The target is the exopolysaccharide biosynthesis protein acetyltransferase from Phascolarctobacterium, possibly just one domain of it.

Target sequence: MIKLISKHLMRLKNTLYRRIKVFSFKCQYGNQFKAQKFHFREGFHIFIEESGVVQIGKNVFFNNNCSITSRKLVEIGDNCIFGENVKIYDHNHKFKDKNKLIAEQGFISEPVTIGNNCWISTNVTILKGVRIGANTVIGAGVIVYKDIPENSIIINKQDIINLGKDSI

Starting minibinder: SDFDDLSEEDLDNMIVAKIIVSYFVSKGNKDMAKLFTKIFIKDILNNSKHKKFYKKLEKELLEIISQ

All structures and binding effects here were computed, and would need confirming by experiment.

The first mutant, Ile20→Glu, ranked far worse than the starting design, which served as the template. The binder's Ile20, on helix 1, had rested against the target's Leu16 and Ile20. The mutant could not be placed reliably, probably because a carboxylate is costly to bury against two hydrocarbon side chains.

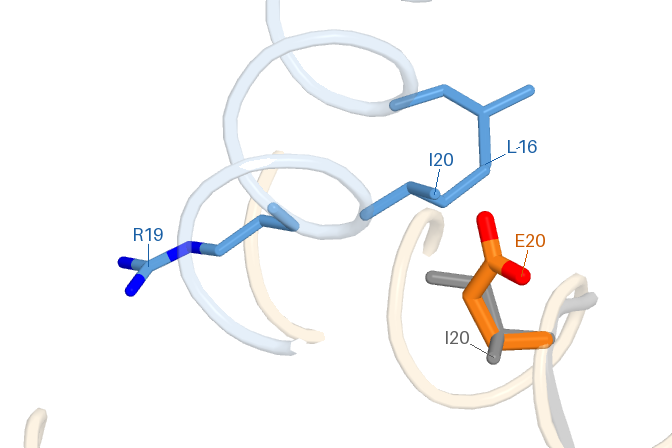
Ile20→Glu overlaid on the template's pose, with the old side chain gray, the new one orange, and target Leu16, Arg19 and Ile20 blue. Each close-up shows one of several predicted models, with close polar atoms joined by dashes; the text goes by what most predictions agree on, which may be fewer bonds.

Asp12→Glu was expected to reduce affinity sharply. Asp12, also on helix 1, had formed a salt bridge with target Arg11 and touched target Leu12. Glutamate kept the charge but left the binding mode uncertain, which suggests that side-chain length mattered here.

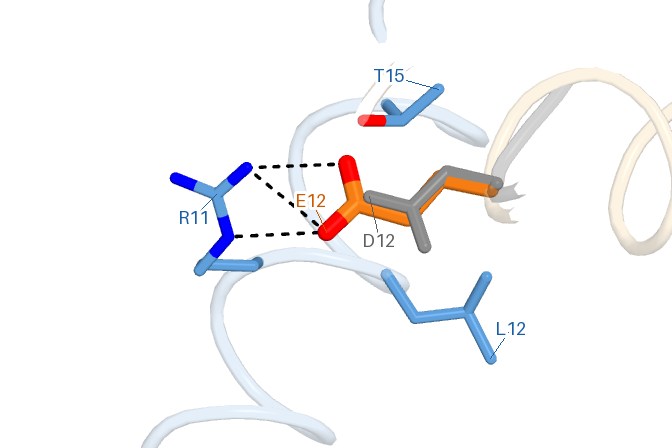
Asp12→Glu beside target Arg11, Leu12 and Thr15.

With Glu9→Asp, Asn13→Gln and Asp43→Tyr together, the modelled interface deteriorated badly. Glu9 had paired with target Lys37, Asn13 had hydrogen-bonded to target Arg19, and Asp43 on helix 2 had paired with target Lys26. Two polar side chains changed length and one lost its charge, so the unresolved binding mode could not be traced to any one of them.

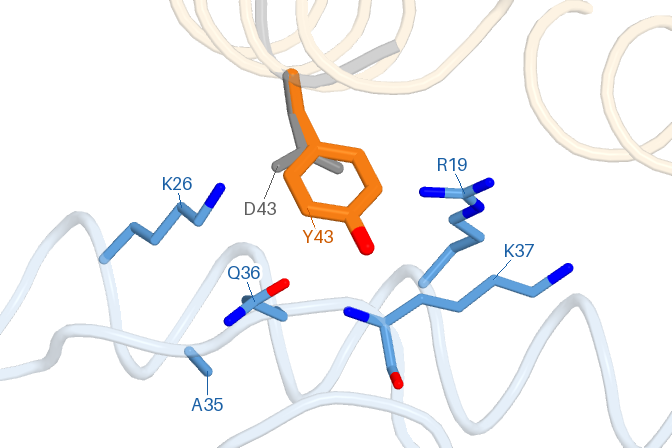
Asp43→Tyr overlaid on the template's pose, near target Arg19, Lys26 and Lys37.

Glu8→Asp left the ranking essentially unchanged, and was not kept. The shorter acid still lay against target Arg11, though without the salt bridge that Glu8 had made. That particular ion pair seemed dispensable, perhaps because the binder's Asp12 also engaged this arginine.

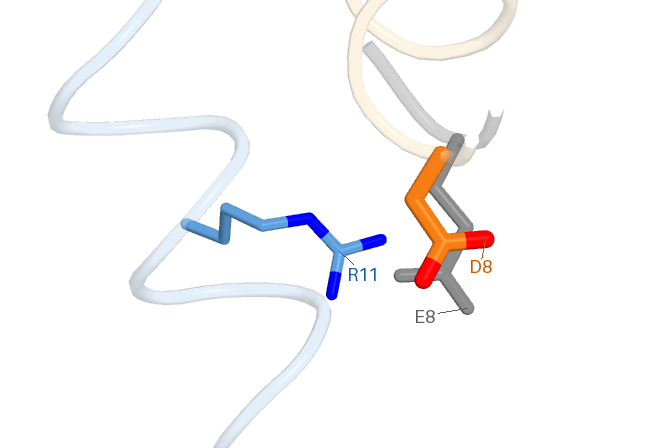
Glu8→Asp next to target Arg11.

Combining Glu8→Asp with Phe24→Trp ranked far worse. Phe24 on helix 1 had sat against target Phe23, and the mutant had no dependable placement. Since Asp8 alone had been neutral, tryptophan was the likely cause. Its larger ring may not have fitted among the binder side chains clustered around that phenylalanine.

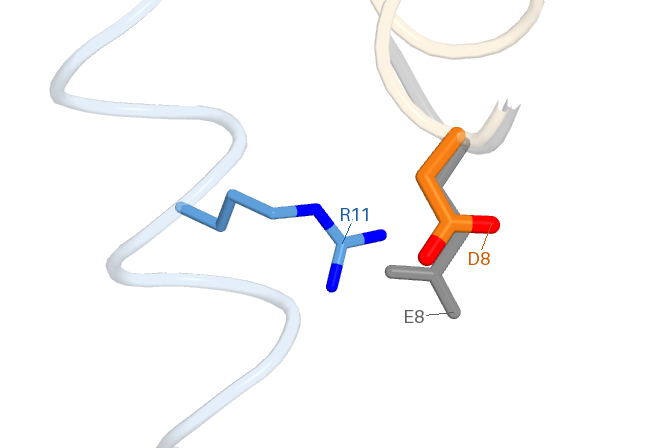
Glu8→Asp overlaid on the template's pose, with target Arg11.

A large drop in affinity was predicted for Asp12→Gln, Ile19→Leu and Phe36→Tyr. Glutamine removed the charge that had paired with target Arg11, Ile19 had only grazed target Leu16, and tyrosine added a hydroxyl to a helix 2 ring that had contacted target Phe23. No clear complex emerged, and any of the three could have contributed.

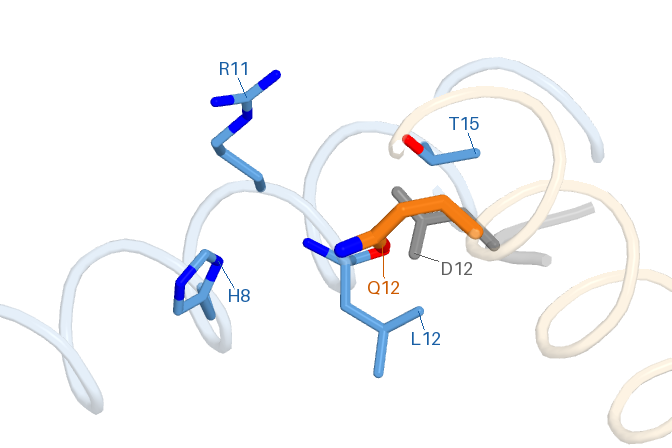
Asp12→Gln among target His8, Arg11, Leu12 and Thr15.

Glu9→Tyr ranked worse than the template, and its position on the target was uncertain. A neutral aromatic ring cannot reproduce Glu9's salt bridge to the target's loop residue Lys37, so the lost charge pairing was a plausible explanation.

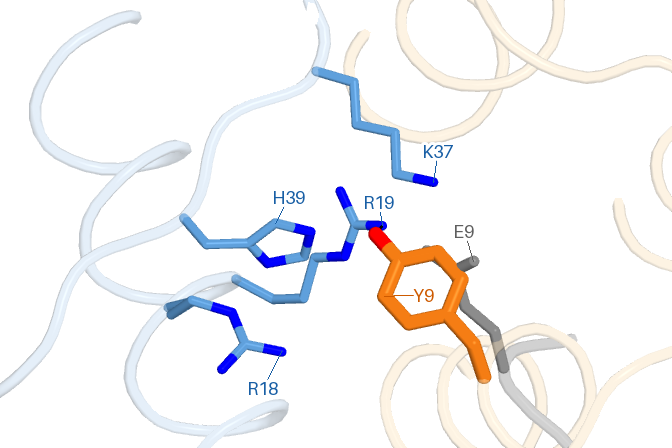
Glu9→Tyr with target Arg18, Arg19, Lys37 and His39.

The modelled interface improved with Ile39→Leu and Ile44→Val, both on helix 2, and this mutant became the template. Leu39 kept isoleucine's contacts with target Phe23 and Lys26, while the smaller Val44 only brushed target Arg19, which Ile44 had leaned on. Elsewhere, Glu8 settled closer against target Arg11, and Asp43 lost its salt bridge to target Lys26. These shifts did not clearly explain the gain, and neither mutation was tested alone.

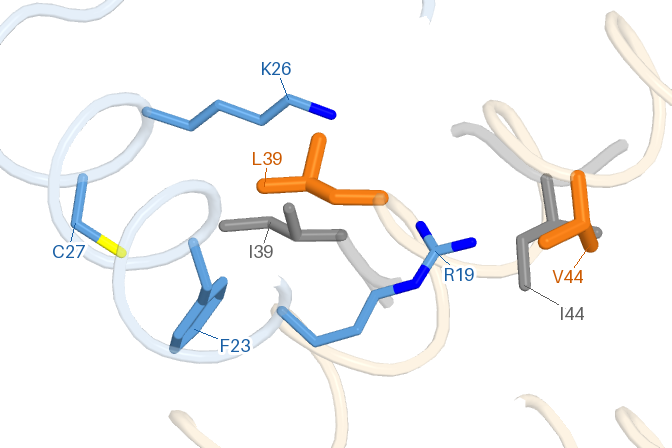
Ile39→Leu and Ile44→Val facing target Arg19, Phe23, Lys26 and Cys27.

Phe36→Trp with Asp43→Asn ranked far below the new template. In that template, Asp43 formed a salt bridge with target Arg19, which a neutral amide could not preserve. Tryptophan also added bulk where Phe36 had met target Phe23. Either change might explain why the mutant found no convincing orientation.

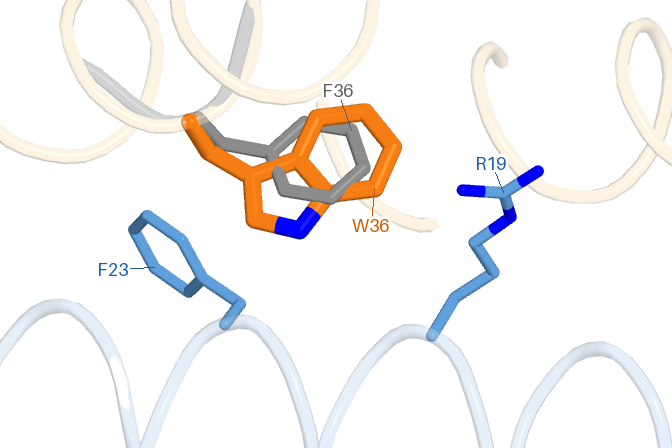
Phe36→Trp overlaid on the template's pose, near target Arg19 and Phe23.

Ile15→Leu, Val16→Ala and Lys42→Glu were together expected to enhance affinity, and all were carried forward. Leu15 made only glancing contact with target Leu12, less than Ile15 had. Val16 had touched target Thr15, Leu16 and Arg19, whereas alanine reached just Leu16. Meanwhile, the binder's Asp12 traded target Leu12 for Thr15, and its Ile19 closed in on target Leu16.

A smaller residue at 16 may therefore have let helix 1 seat differently. Position 42 had no consistent target contact before or after, though a negative charge could suit this basic surface at a distance. The individual contributions remained unresolved.

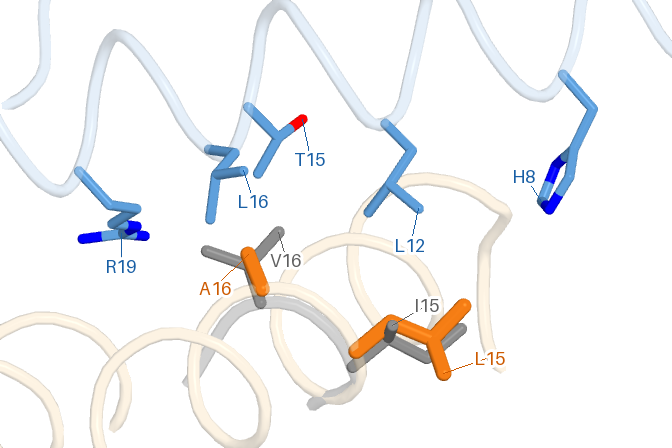
Val16→Ala and Ile15→Leu opposite target Leu12, Thr15, Leu16 and Arg19.

The modelled interface deteriorated severely with Ala16→Gln, Leu35→Tyr and Phe40→Leu. Glutamine put a longer, polar group where alanine had met target Leu16, tyrosine enlarged a contact with target Phe23, and leucine removed the ring that had lain along target Arg19. Without a trustworthy model of the complex, these effects could not be separated.

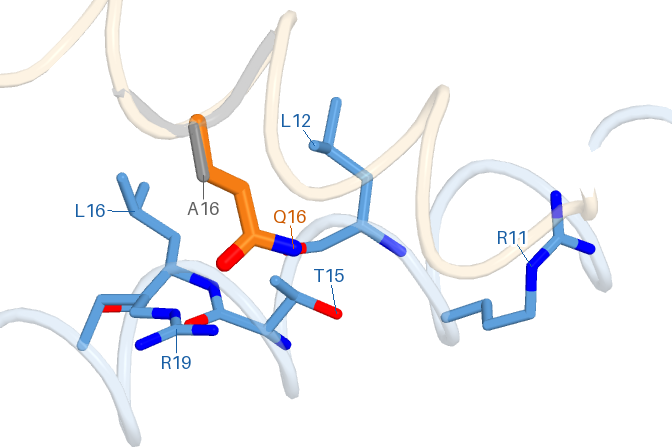
Ala16→Gln overlaid on the template's pose, near target Leu12, Thr15, Leu16 and Arg19.

Glu8→Met, Ala16→Ser and Leu39→Arg also ranked far worse, with no settled binding mode. The mutant gave up the acid paired with target Arg11 and brought a hydroxyl up to target Leu16. It also replaced the leucine touching target Phe23 and Lys26 with a positive charge, which that lysine may have repelled.

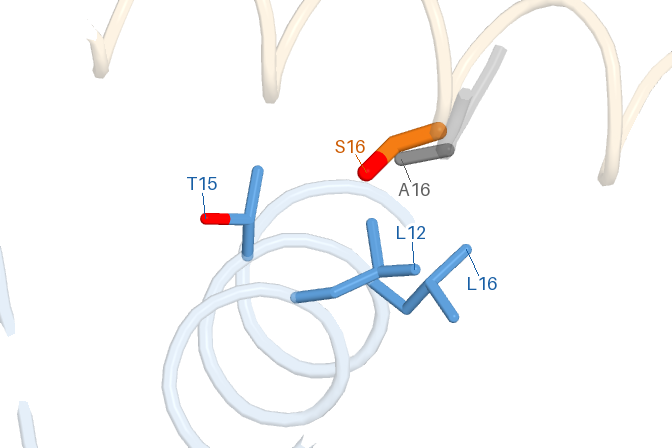
Ala16→Ser beside target Leu12, Thr15 and Leu16.

For Glu8→Asp with Asp12→Gly, predicted affinity fell steeply and the placement became doubtful. Both original acids had formed salt bridges with target Arg11, and Asp12 had also touched target Thr15. Asp8 had been tolerated in an earlier template, so suspicion fell mainly on glycine, which removes the side chain and tends to destabilize helices.

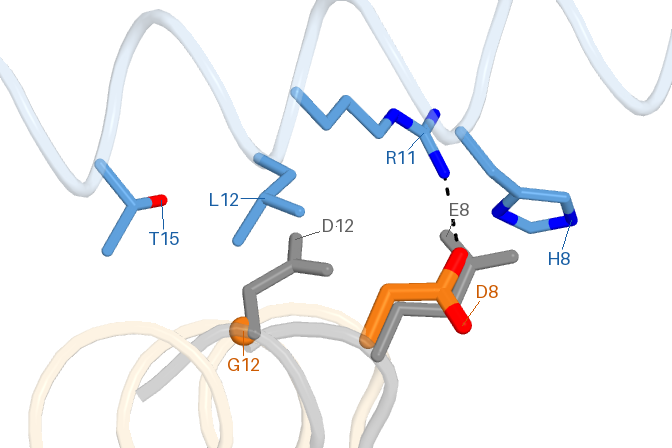
Asp12→Gly and Glu8→Asp with target His8, Arg11, Leu12 and Thr15.

On its own, Ala16→Arg ranked far worse and could not be positioned with confidence. Alanine had offered only a methyl group to target Leu16. Arginine was probably too long for that space, and would have brought a positive charge near target Arg19.

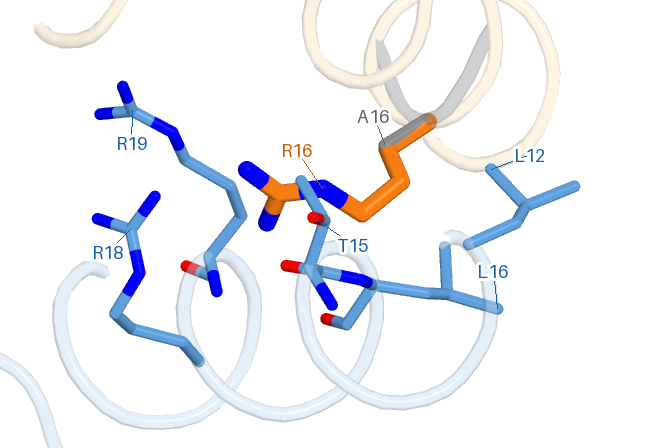
Ala16→Arg overlaid on the template's pose, near target Thr15, Leu16, Arg18 and Arg19.

Ala16→Val with Val44→Ala was expected to reduce affinity substantially. Restoring valine recovered its contacts with target Thr15 and Arg19, alongside Leu16. However, the binder's Ile19 drew away from target Leu16, and Asp12 shifted from lying against target Arg11 and Thr15 back to Leu12. Ala44 also lost valine's faint contact with target Arg19. The reversal fitted the idea that alanine at 16 seated helix 1 better, although the mutation at 44 could have shared the blame.

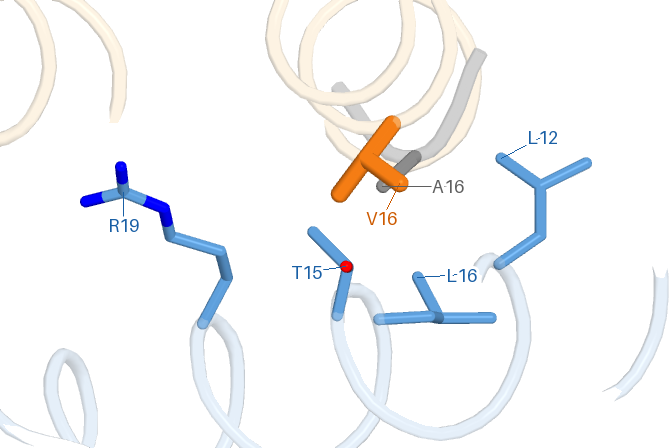
Ala16→Val against target Leu12, Thr15, Leu16 and Arg19.

Asn13→Glu ranked better and became the template. Asparagine on helix 1 had made a hydrogen bond to target Arg19, while glutamate formed salt bridges with both Arg18 and Arg19 of the target. Its negative charge and extra reach apparently suited the adjacent arginines, and this time the gain belonged to a single mutation.

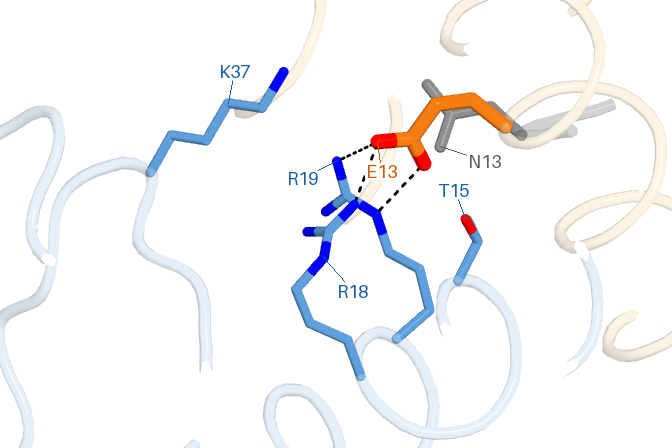
Asn13→Glu with target Thr15, Arg18, Arg19 and Lys37.

With Glu8→Ala, Ala16→Tyr and Asp43→Leu, the modelled interface deteriorated greatly. The acids that had paired with target Arg11 and Arg19 were gone, and a large ring replaced the methyl that now nestled against target Thr15 and Leu16. Lost charge pairing and crowding were both plausible reasons for the ill-defined complex.

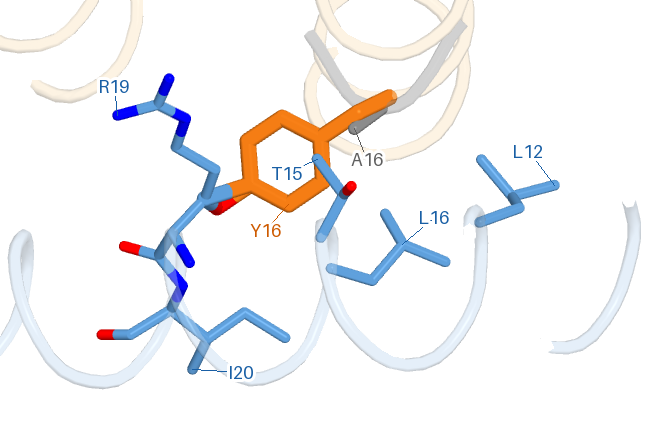
Ala16→Tyr among target Leu12, Thr15, Leu16, Arg19 and Ile20.

The mutant carrying Glu8→Asn, Glu13→Ala and Ile20→Phe ranked far worse, again without a credible binding mode. It gave up Glu8's salt bridge to target Arg11 and Glu13's to target Arg18 and Arg19. Phenylalanine stayed hydrophobic, but may have been too bulky where isoleucine had fitted against target Leu16 and Ile20.

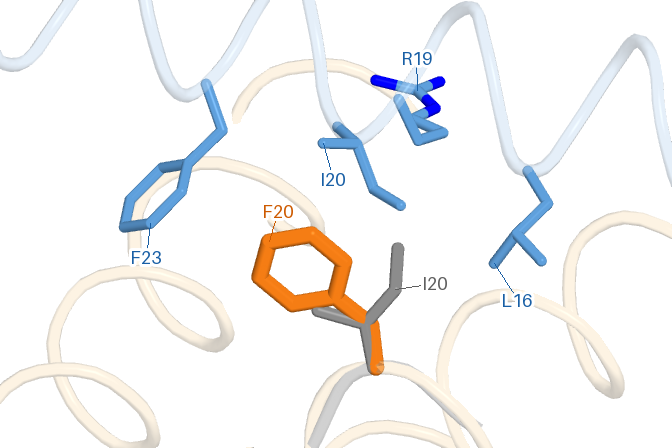
Ile20→Phe overlaid on the template's pose, near target Leu16, Arg19, Ile20 and Phe23.

Glu13→Arg, Phe24→Gln and Phe40→Ala were expected to reduce affinity drastically. Arginine reversed the charge facing target Arg18 and Arg19, and the other two mutations removed rings that had contacted target Phe23 and Arg19, respectively. The mutant could not be located reliably on the target, and all three changes may have played a part.

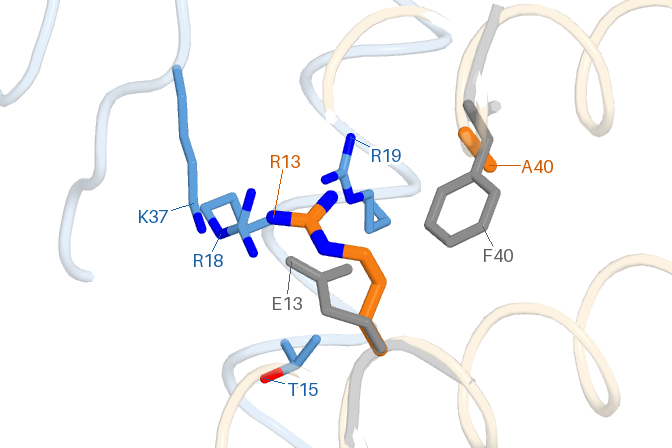
Glu13→Arg and Phe40→Ala overlaid on the template's pose, with target Thr15, Arg18, Arg19 and Lys37.

The best design overall combined Asn13→Glu, Ile15→Leu, Val16→Ala, Ile39→Leu, Lys42→Glu and Ile44→Val. It ranked far better than the start, and its interface was predicted with confidence.

Final minibinder: SDFDDLSEEDLDEMLAAKIIVSYFVSKGNKDMAKLFTKLFIEDVLNNSKHKKFYKKLEKELLEIISQ

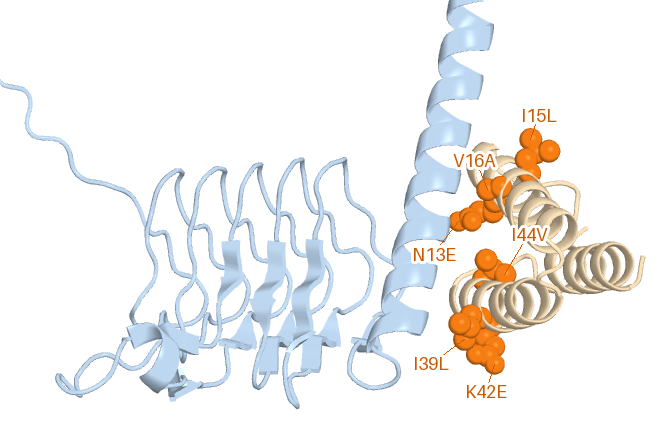
The final complex, with the target pale blue, the binder pale orange, and side chains that differ from the start as orange spheres.

The predictions favored a binder that meets this target's basic residues with acids: Glu8 and Asp12 for Arg11, Glu9 for Lys37, Glu13 for Arg18 and Arg19, and Asp43 for Arg19. Single mutations gave the clearest support at 9, 12 and 13. Position 12 preferred aspartate even to glutamate, whereas position 8 accepted either acid in the starting design.

The hydrophobic contacts favored modest, well-fitted side chains. The binder's Ala16, Ile19 and Ile20 covered target Leu16, with Ile20 also meeting its namesake on the target. The binder's Phe24, Met32, Leu35, Phe36 and Leu39 surrounded target Phe23, and its Phe40 lay along target Arg19. The models argued against charge at 16 or 20 and probably against tryptophan at 24. Mutants with anything larger than alanine at 16, bigger rings around target Phe23, or positive charges facing the basic residues also fared poorly, though most of that evidence came from combined mutations.